# Swapping side chains on a nanobody against a bacterial tRNA methyltransferase

The target, a putative bacterial tRNA (cytidine(34)-2'-O)-methyltransferase: MHIVLVEPEIPQNTGSIARLAAATGSPLHLVGELGFSLEDRYLKRAGLDYWPFVDLYTHDDFADFVAEVEPSALFGFSTHAQRSYTEARYNEGDALIFGSESRGLPAELKQSLDPLWHIPMPGTGVRSLNLANAVSIVLYEGLRQLAVV

The starting binder, a 124-residue nanobody: QVQLQESGGGLVQAGGSLRLSCATSTHLDSDYIVAWFRQAPGKEREFVAVLLLYSGITDYANSVKNRFTISRDNAKNTVYLQMNSLKPEDTAVYYCAARLLGPNVHRPERYDNWGQGTQVTVSS

Here is the predicted structure of the unmutated complex.
Amino acid sequence: MHIVLVEPEIPQNTGSIARLAAATGSPLHLVGELGFSLEDRYLKRAGLDYWPFVDLYTHDDFADFVAEVEPSALFGFSTHAQRSYTEARYNEGDALIFGSESRGLPAELKQSLDPLWHIPMPGTGVRSLNLANAVSIVLYEGLRQLAVV
Amino acid sequence: QVQLQESGGGLVQAGGSLRLSCATSTHLDSDYIVAWFRQAPGKEREFVAVLLLYSGITDYANSVKNRFTISRDNAKNTVYLQMNSLKPEDTAVYYCAARLLGPNVHRPERYDNWGQGTQVTVSS
Repeated sequence: MHIVLVEPEIPQNTGSIARLAAATGSPLHLVGELGFSLEDRYLKRAGLDYWPFVDLYTHDDFADFVAEVEPSALFGFSTHAQRSYTEARYNEGDALIFGSESRGLPAELKQSLDPLWHIPMPGTGVRSLNLANAVSIVLYEGLRQLAVV
Repeated sequence: QVQLQESGGGLVQAGGSLRLSCATSTHLDSDYIVAWFRQAPGKEREFVAVLLLYSGITDYANSVKNRFTISRDNAKNTVYLQMNSLKPEDTAVYYCAARLLGPNVHRPERYDNWGQGTQVTVSS
């Protein structure tokens, strides 16, 4: 399964997701303008034992991602969506698409990815999950459905 | 600029062993990654093995796992590829390559220092 981060802003979140990607053999795609440099000191030092093994791609925009990768299906995640991430049926080659930490997915991309999916949060006092946590939850549901975990 | 020179290739019968050497022109510091790639006729270069000089962590292509071993002799500025239980499918030109630490260690286009290659031929 492909992990896709659209305009990620926080290097610590991308670093955590990169470790997850390496551990699961999942290609990691960074799309559009990043809020940090790939040469960021945190990414390099935190990942000395795993960073080389990340299967990393960068794309100028989402259309370039689709054209170059040709994912089997596209799943967009947003806190405002009505369908639970567990209701989706995931397959090999599918793309799991997450927006930036501060703004989520761009509006035009949300429209093209309809239907969107969300992670239910039964508690109160929190409006959204940390990006790295959200990616981990959805990826492992996909891997569970594929009987890989 | 790092210069790499492979040696130790040759003709060997199936089931045999060879040790390839990759001599570096200078001592590579711990920020380097050294890898072996190979290219069979009509095919693209493929990953064989990698050694992270900082940590000593290694990785191998599935097709060579448990048969090939990458190692380093710091005193001689040399990285080795020990190839055991050789198969005709292992026939290729073997290349040593080096780069600074970074992602995509299995992708040949991410390496900026290459040796000239050494031929390995495994007869059946």

The site ran from a helical stretch of the target (G47, L48, D49, W51, P52 and F53) through V54 into a strand (D55, L56 and Y57). The nanobody's CDR2 loop lay against the largely hydrophobic helical part, while CDR3 reached along to the strand and hydrogen-bonded to its backbone. Residues are numbered sequentially along each chain, rather than by an antibody scheme.

Every structure and outcome here was computed, with no binding experiment behind it. Each variant was built on the working design, meaning the best so far, and compared with it.

1. G102L scored below the working design. The CDR3 glycine had only grazed target W51 and P52, and leucine added just a faint touch on target K44, while binder I33 in CDR1 lost its packing on target P52. The extra bulk bought no firm contact and may have disturbed the loop.

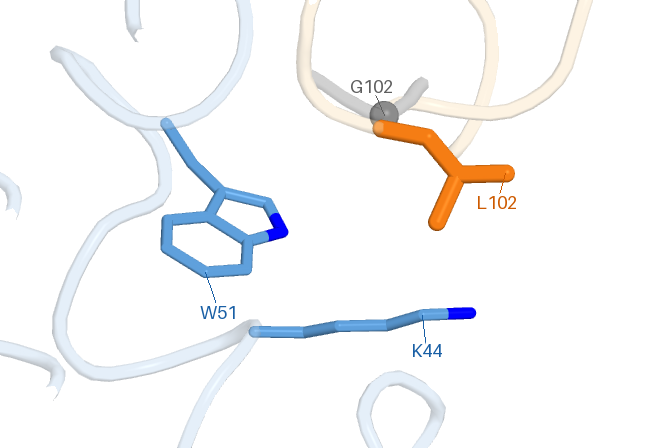
G102L near target K44 and W51, with the old side chain in gray, the new one in orange and target residues in blue. Here and below, any dashes link polar atoms that lie close in one sampled model; the discussion ignores those that don't recur across predictions.

2. L52F+L101I ranked far lower. Binder L52 in CDR2 had rested on target P52 and F53, and binder L101 in CDR3 on target L48 and P52. The variant could not be placed reliably, so its contacts were unknown. Both swaps kept hydrophobic character, which suggested that shape mattered at one or both positions.

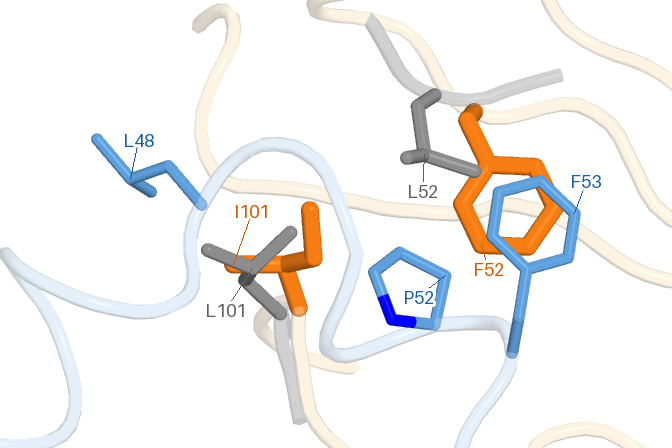
L52F+L101I with target L48, P52 and F53.

3. With N104S+R107Q, the nanobody was far less likely to bind, by the model. In CDR3, N104 had hydrogen-bonded to the backbone of target P52, V54 and L56. Binder R107 had formed a salt bridge with target D55, bonded to the L56 backbone and leaned on Y57. No dependable complex emerged. Neutral glutamine cannot make a salt bridge, but either swap could have been responsible.

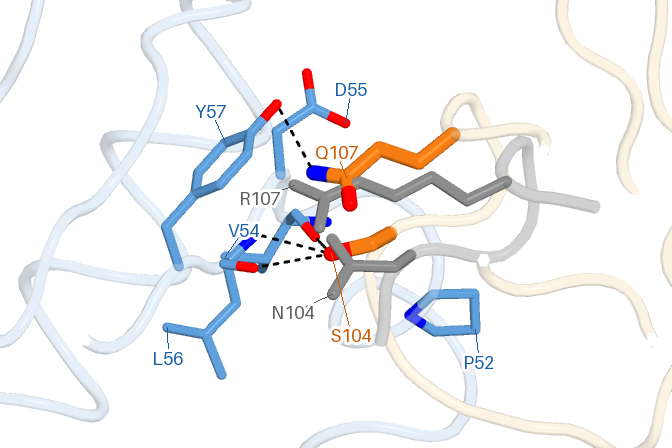
N104S+R107Q with target P52, V54, D55, L56 and Y57.

4. Y54N+N104S ranked about level with the working design and was not kept. In CDR2, asparagine gave up the tyrosine's packing on target L48, and binder I33 came off target P52. Serine no longer packed on target L56 but preserved the backbone hydrogen bonds and added one to target V54, while binder R110 gained one to target L56. That tolerance pointed toward R107Q as the trouble in the previous variant, without proving it.

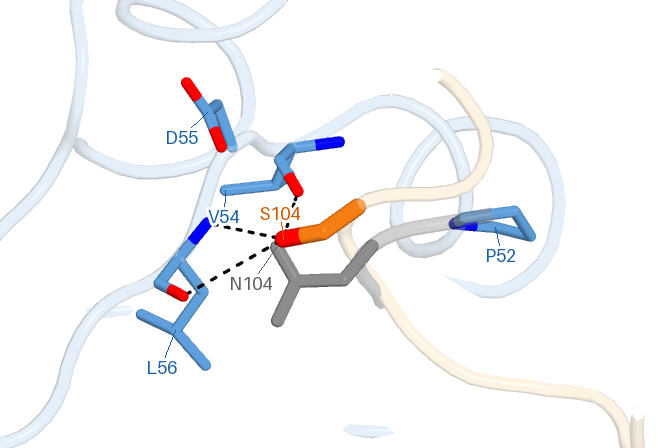
N104S with target P52, V54, D55 and L56.

5. D59F+R107L scored far below the working design. Binder D59 in CDR2 had lain against target F53, and leucine at binder position 107 could supply neither arginine's charge nor its side-chain hydrogen bonding. Losing the link to target D55 was a plausible cause, though the structure was too uncertain to check.

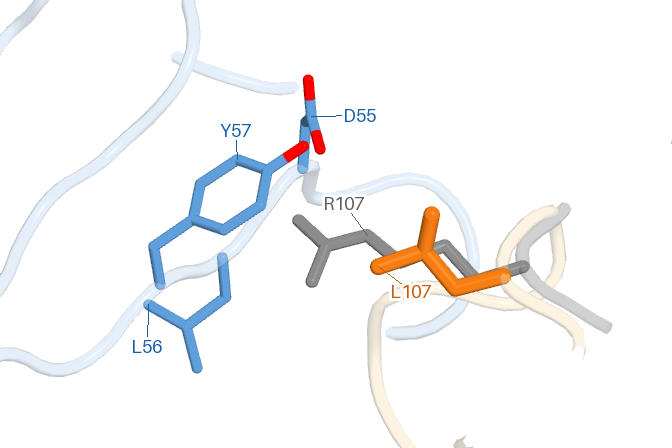
R107L with target D55, L56 and Y57.

6. P103W+R107K ranked much lower, with no trustworthy binding geometry. The CDR3 proline had sat against target W51 and L56. Tryptophan is far larger and releases proline's backbone constraint, while lysine keeps arginine's charge but lacks its flat, multiply bonding tip. Either could have unsettled the loop.

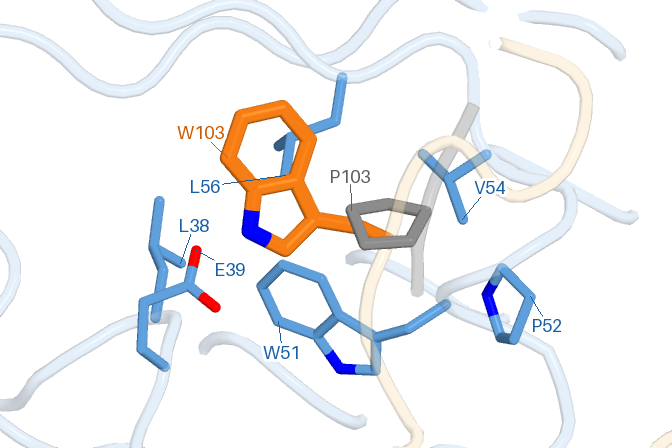
P103W amid target L38, E39, W51, P52, V54 and L56.

7. L52Y+G102S made binding far less likely, by the model, and left the nanobody's position unresolved. An aromatic ring again replaced the binder leucine that had covered target P52 and F53. Crowding there was one reading, but the CDR3 glycine had been removed too.

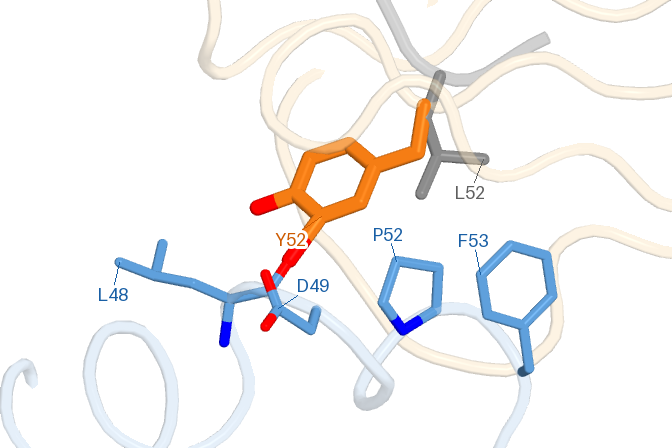
L52Y with target L48, D49, P52 and F53.

8. L52F alone scored far below the working design. This single swap was enough to lose a well-defined complex, so it could account for the second variant without any help from L101I. The space over target P52 and F53 apparently suited a branched leucine much better than a rigid ring.

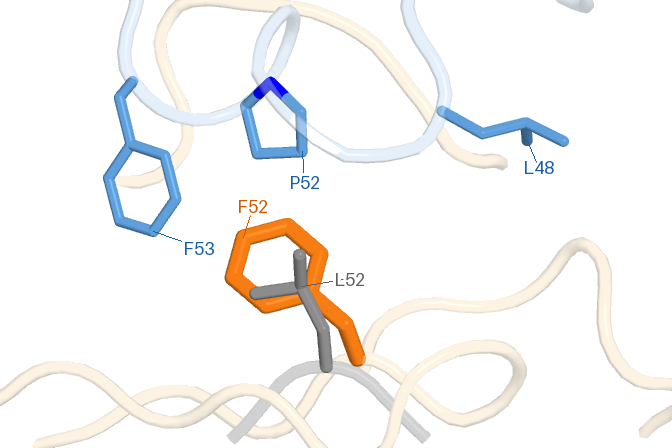
L52F with target L48, P52 and F53.

9. I57F+G102A ranked lower. Binder I57 in CDR2 had spanned target D49 and F53, whereas phenylalanine kept only F53, which binder V50 now met as well. Alanine, like glycine, merely brushed target W51 and P52. The cost could have come from the missing D49 contact or from a less flexible CDR3.

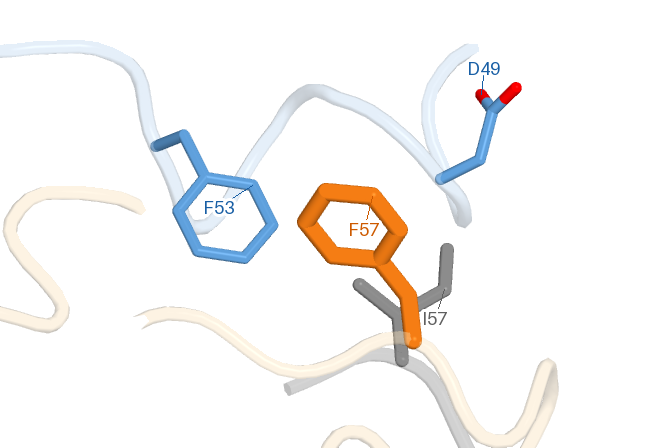
I57F with target D49 and F53.

10. L101T+R110K scored above the working design and replaced it. Threonine traded leucine's packing on target L48 and P52 for a hydrogen bond to the backbone of target G47. Farther along CDR3, R110 had scarcely reached target L56, and lysine made no lasting contact. A small hydroxyl side chain suits exposed backbone, so the new bond seemed the likelier explanation, though the swaps were not separated.

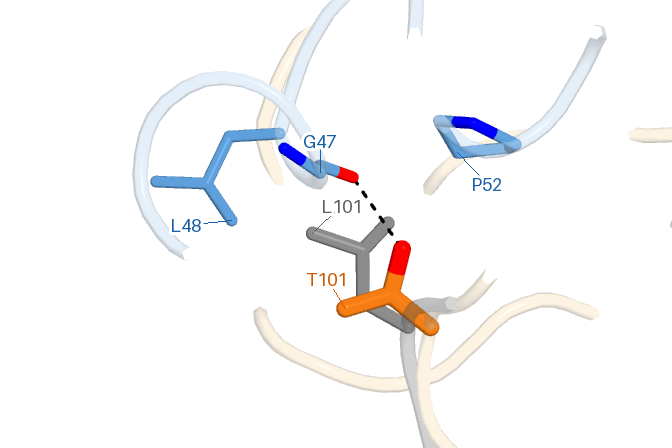
L101T with target G47, L48 and P52.

11. G102L, tried on the new working design, ranked lower again. Leucine still only skimmed target W51 and P52, and binder T101 actually gained packing on target P52, so the contacts did not explain the drop. Glycine may have allowed a backbone shape that leucine disfavored.

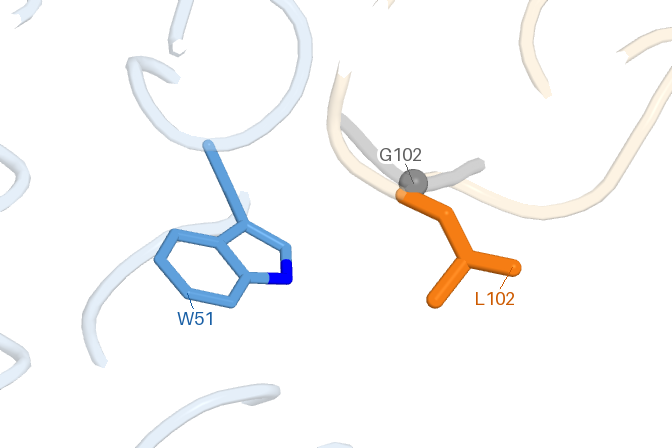
G102L beside target W51.

12. Y54A+D59G was more likely to bind, by the model, and became the working design. Both CDR2 residues shrank, leaving only glancing contacts with target L48 and F53, respectively, and binder I33 lost its packing on target P52. Meanwhile, H106 in CDR3 began to pack against and hydrogen-bond to target D55. Trimming CDR2 may have let CDR3 settle onto the strand, but neither swap could be credited alone.

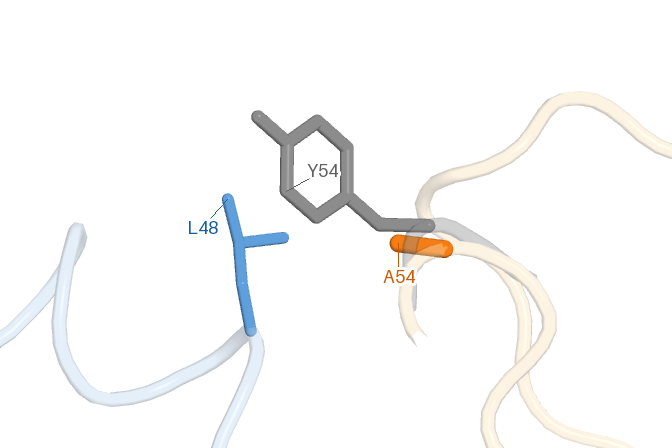
Y54A beside target L48.

13. G59H scored below the working design. Histidine restored packing on target F53 from this position, but binder V50 lost its own contact with that ring, and binder H106 lost its hydrogen bond to target D55. Filling the space seemed to cost more elsewhere than it gained locally.

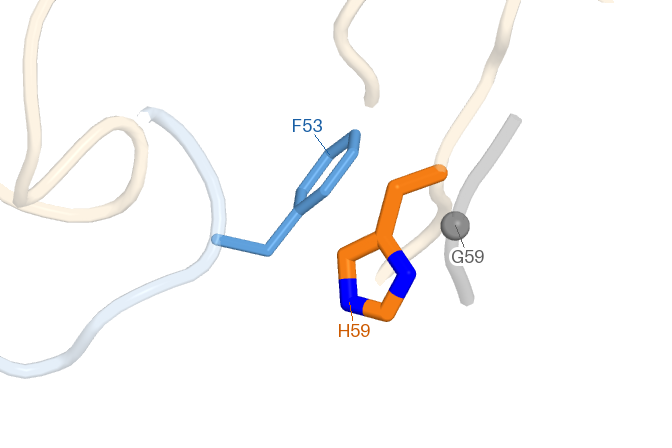
G59H beside target F53.

14. I57T+T101L ranked lower. Threonine at binder position 57 held on to target F53 but not D49. The returning leucine packed on target P52 and gave up the hydrogen bond to target G47. This fitted the idea that the bond was useful, although the D49 contact had disappeared at the same time.

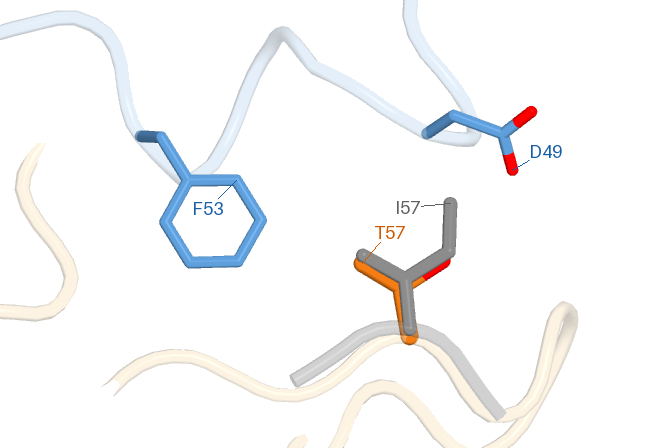
I57T with target D49 and F53.

15. H106R ranked higher and was carried forward. The binder histidine had packed against and hydrogen-bonded to target D55, whereas arginine bonded to the backbone of target F53. Despite the added positive charge, it made no salt bridge with D55. Its longer reach to a backbone oxygen may have been the advantage.

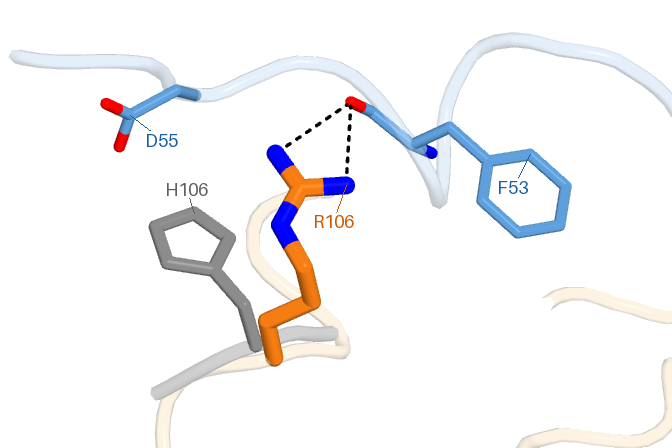
H106R with target F53 and D55.

The best design overall carried Y54A+D59G+L101T+H106R+R110K. It ranked far higher than the starting nanobody, and its interface was predicted with confidence.

The final sequence: QVQLQESGGGLVQAGGSLRLSCATSTHLDSDYIVAWFRQAPGKEREFVAVLLLASGITGYANSVKNRFTISRDNAKNTVYLQMNSLKPEDTAVYYCAARLTGPNVRRPEKYDNWGQGTQVTVSS

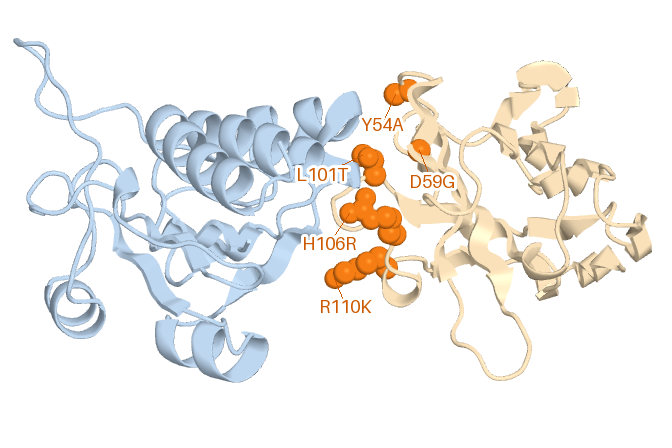
The whole final complex, with the target in pale blue, the binder in pale orange and side chains that differ from the start as orange spheres.

The predictions favored a binder that followed this target's backbone with hydrogen bonds from CDR3. Binder N104 and V105 made backbone-to-backbone bonds with target P52, and N104 also bonded to target V54 and L56. A small hydroxyl residue at binder position 101 reached target G47, and arginine at 106 reached target F53. Binder R107 engaged target D55, L56 and Y57 at once, while binder P103 rested on target W51 and L56. Serine appeared acceptable at binder position 104, where it kept the bonding pattern.

Over the target's helical patch, the preference was for modest aliphatic side chains from CDR2. Binder V50, L52 and I57 gathered around target F53, with small residues favored as a pair at binder positions 54 and 59.

The clearest things to avoid in the binder were an aromatic ring at 52, leucine in place of G102 and histidine in place of G59. Every variant that replaced R107 also ranked far lower, and both that replaced I57 ranked lower, though always alongside another swap. Extra hydrophobic bulk never raised the predicted ranking, so the better prospect was a compact fit with polar groups aimed at the target's backbone.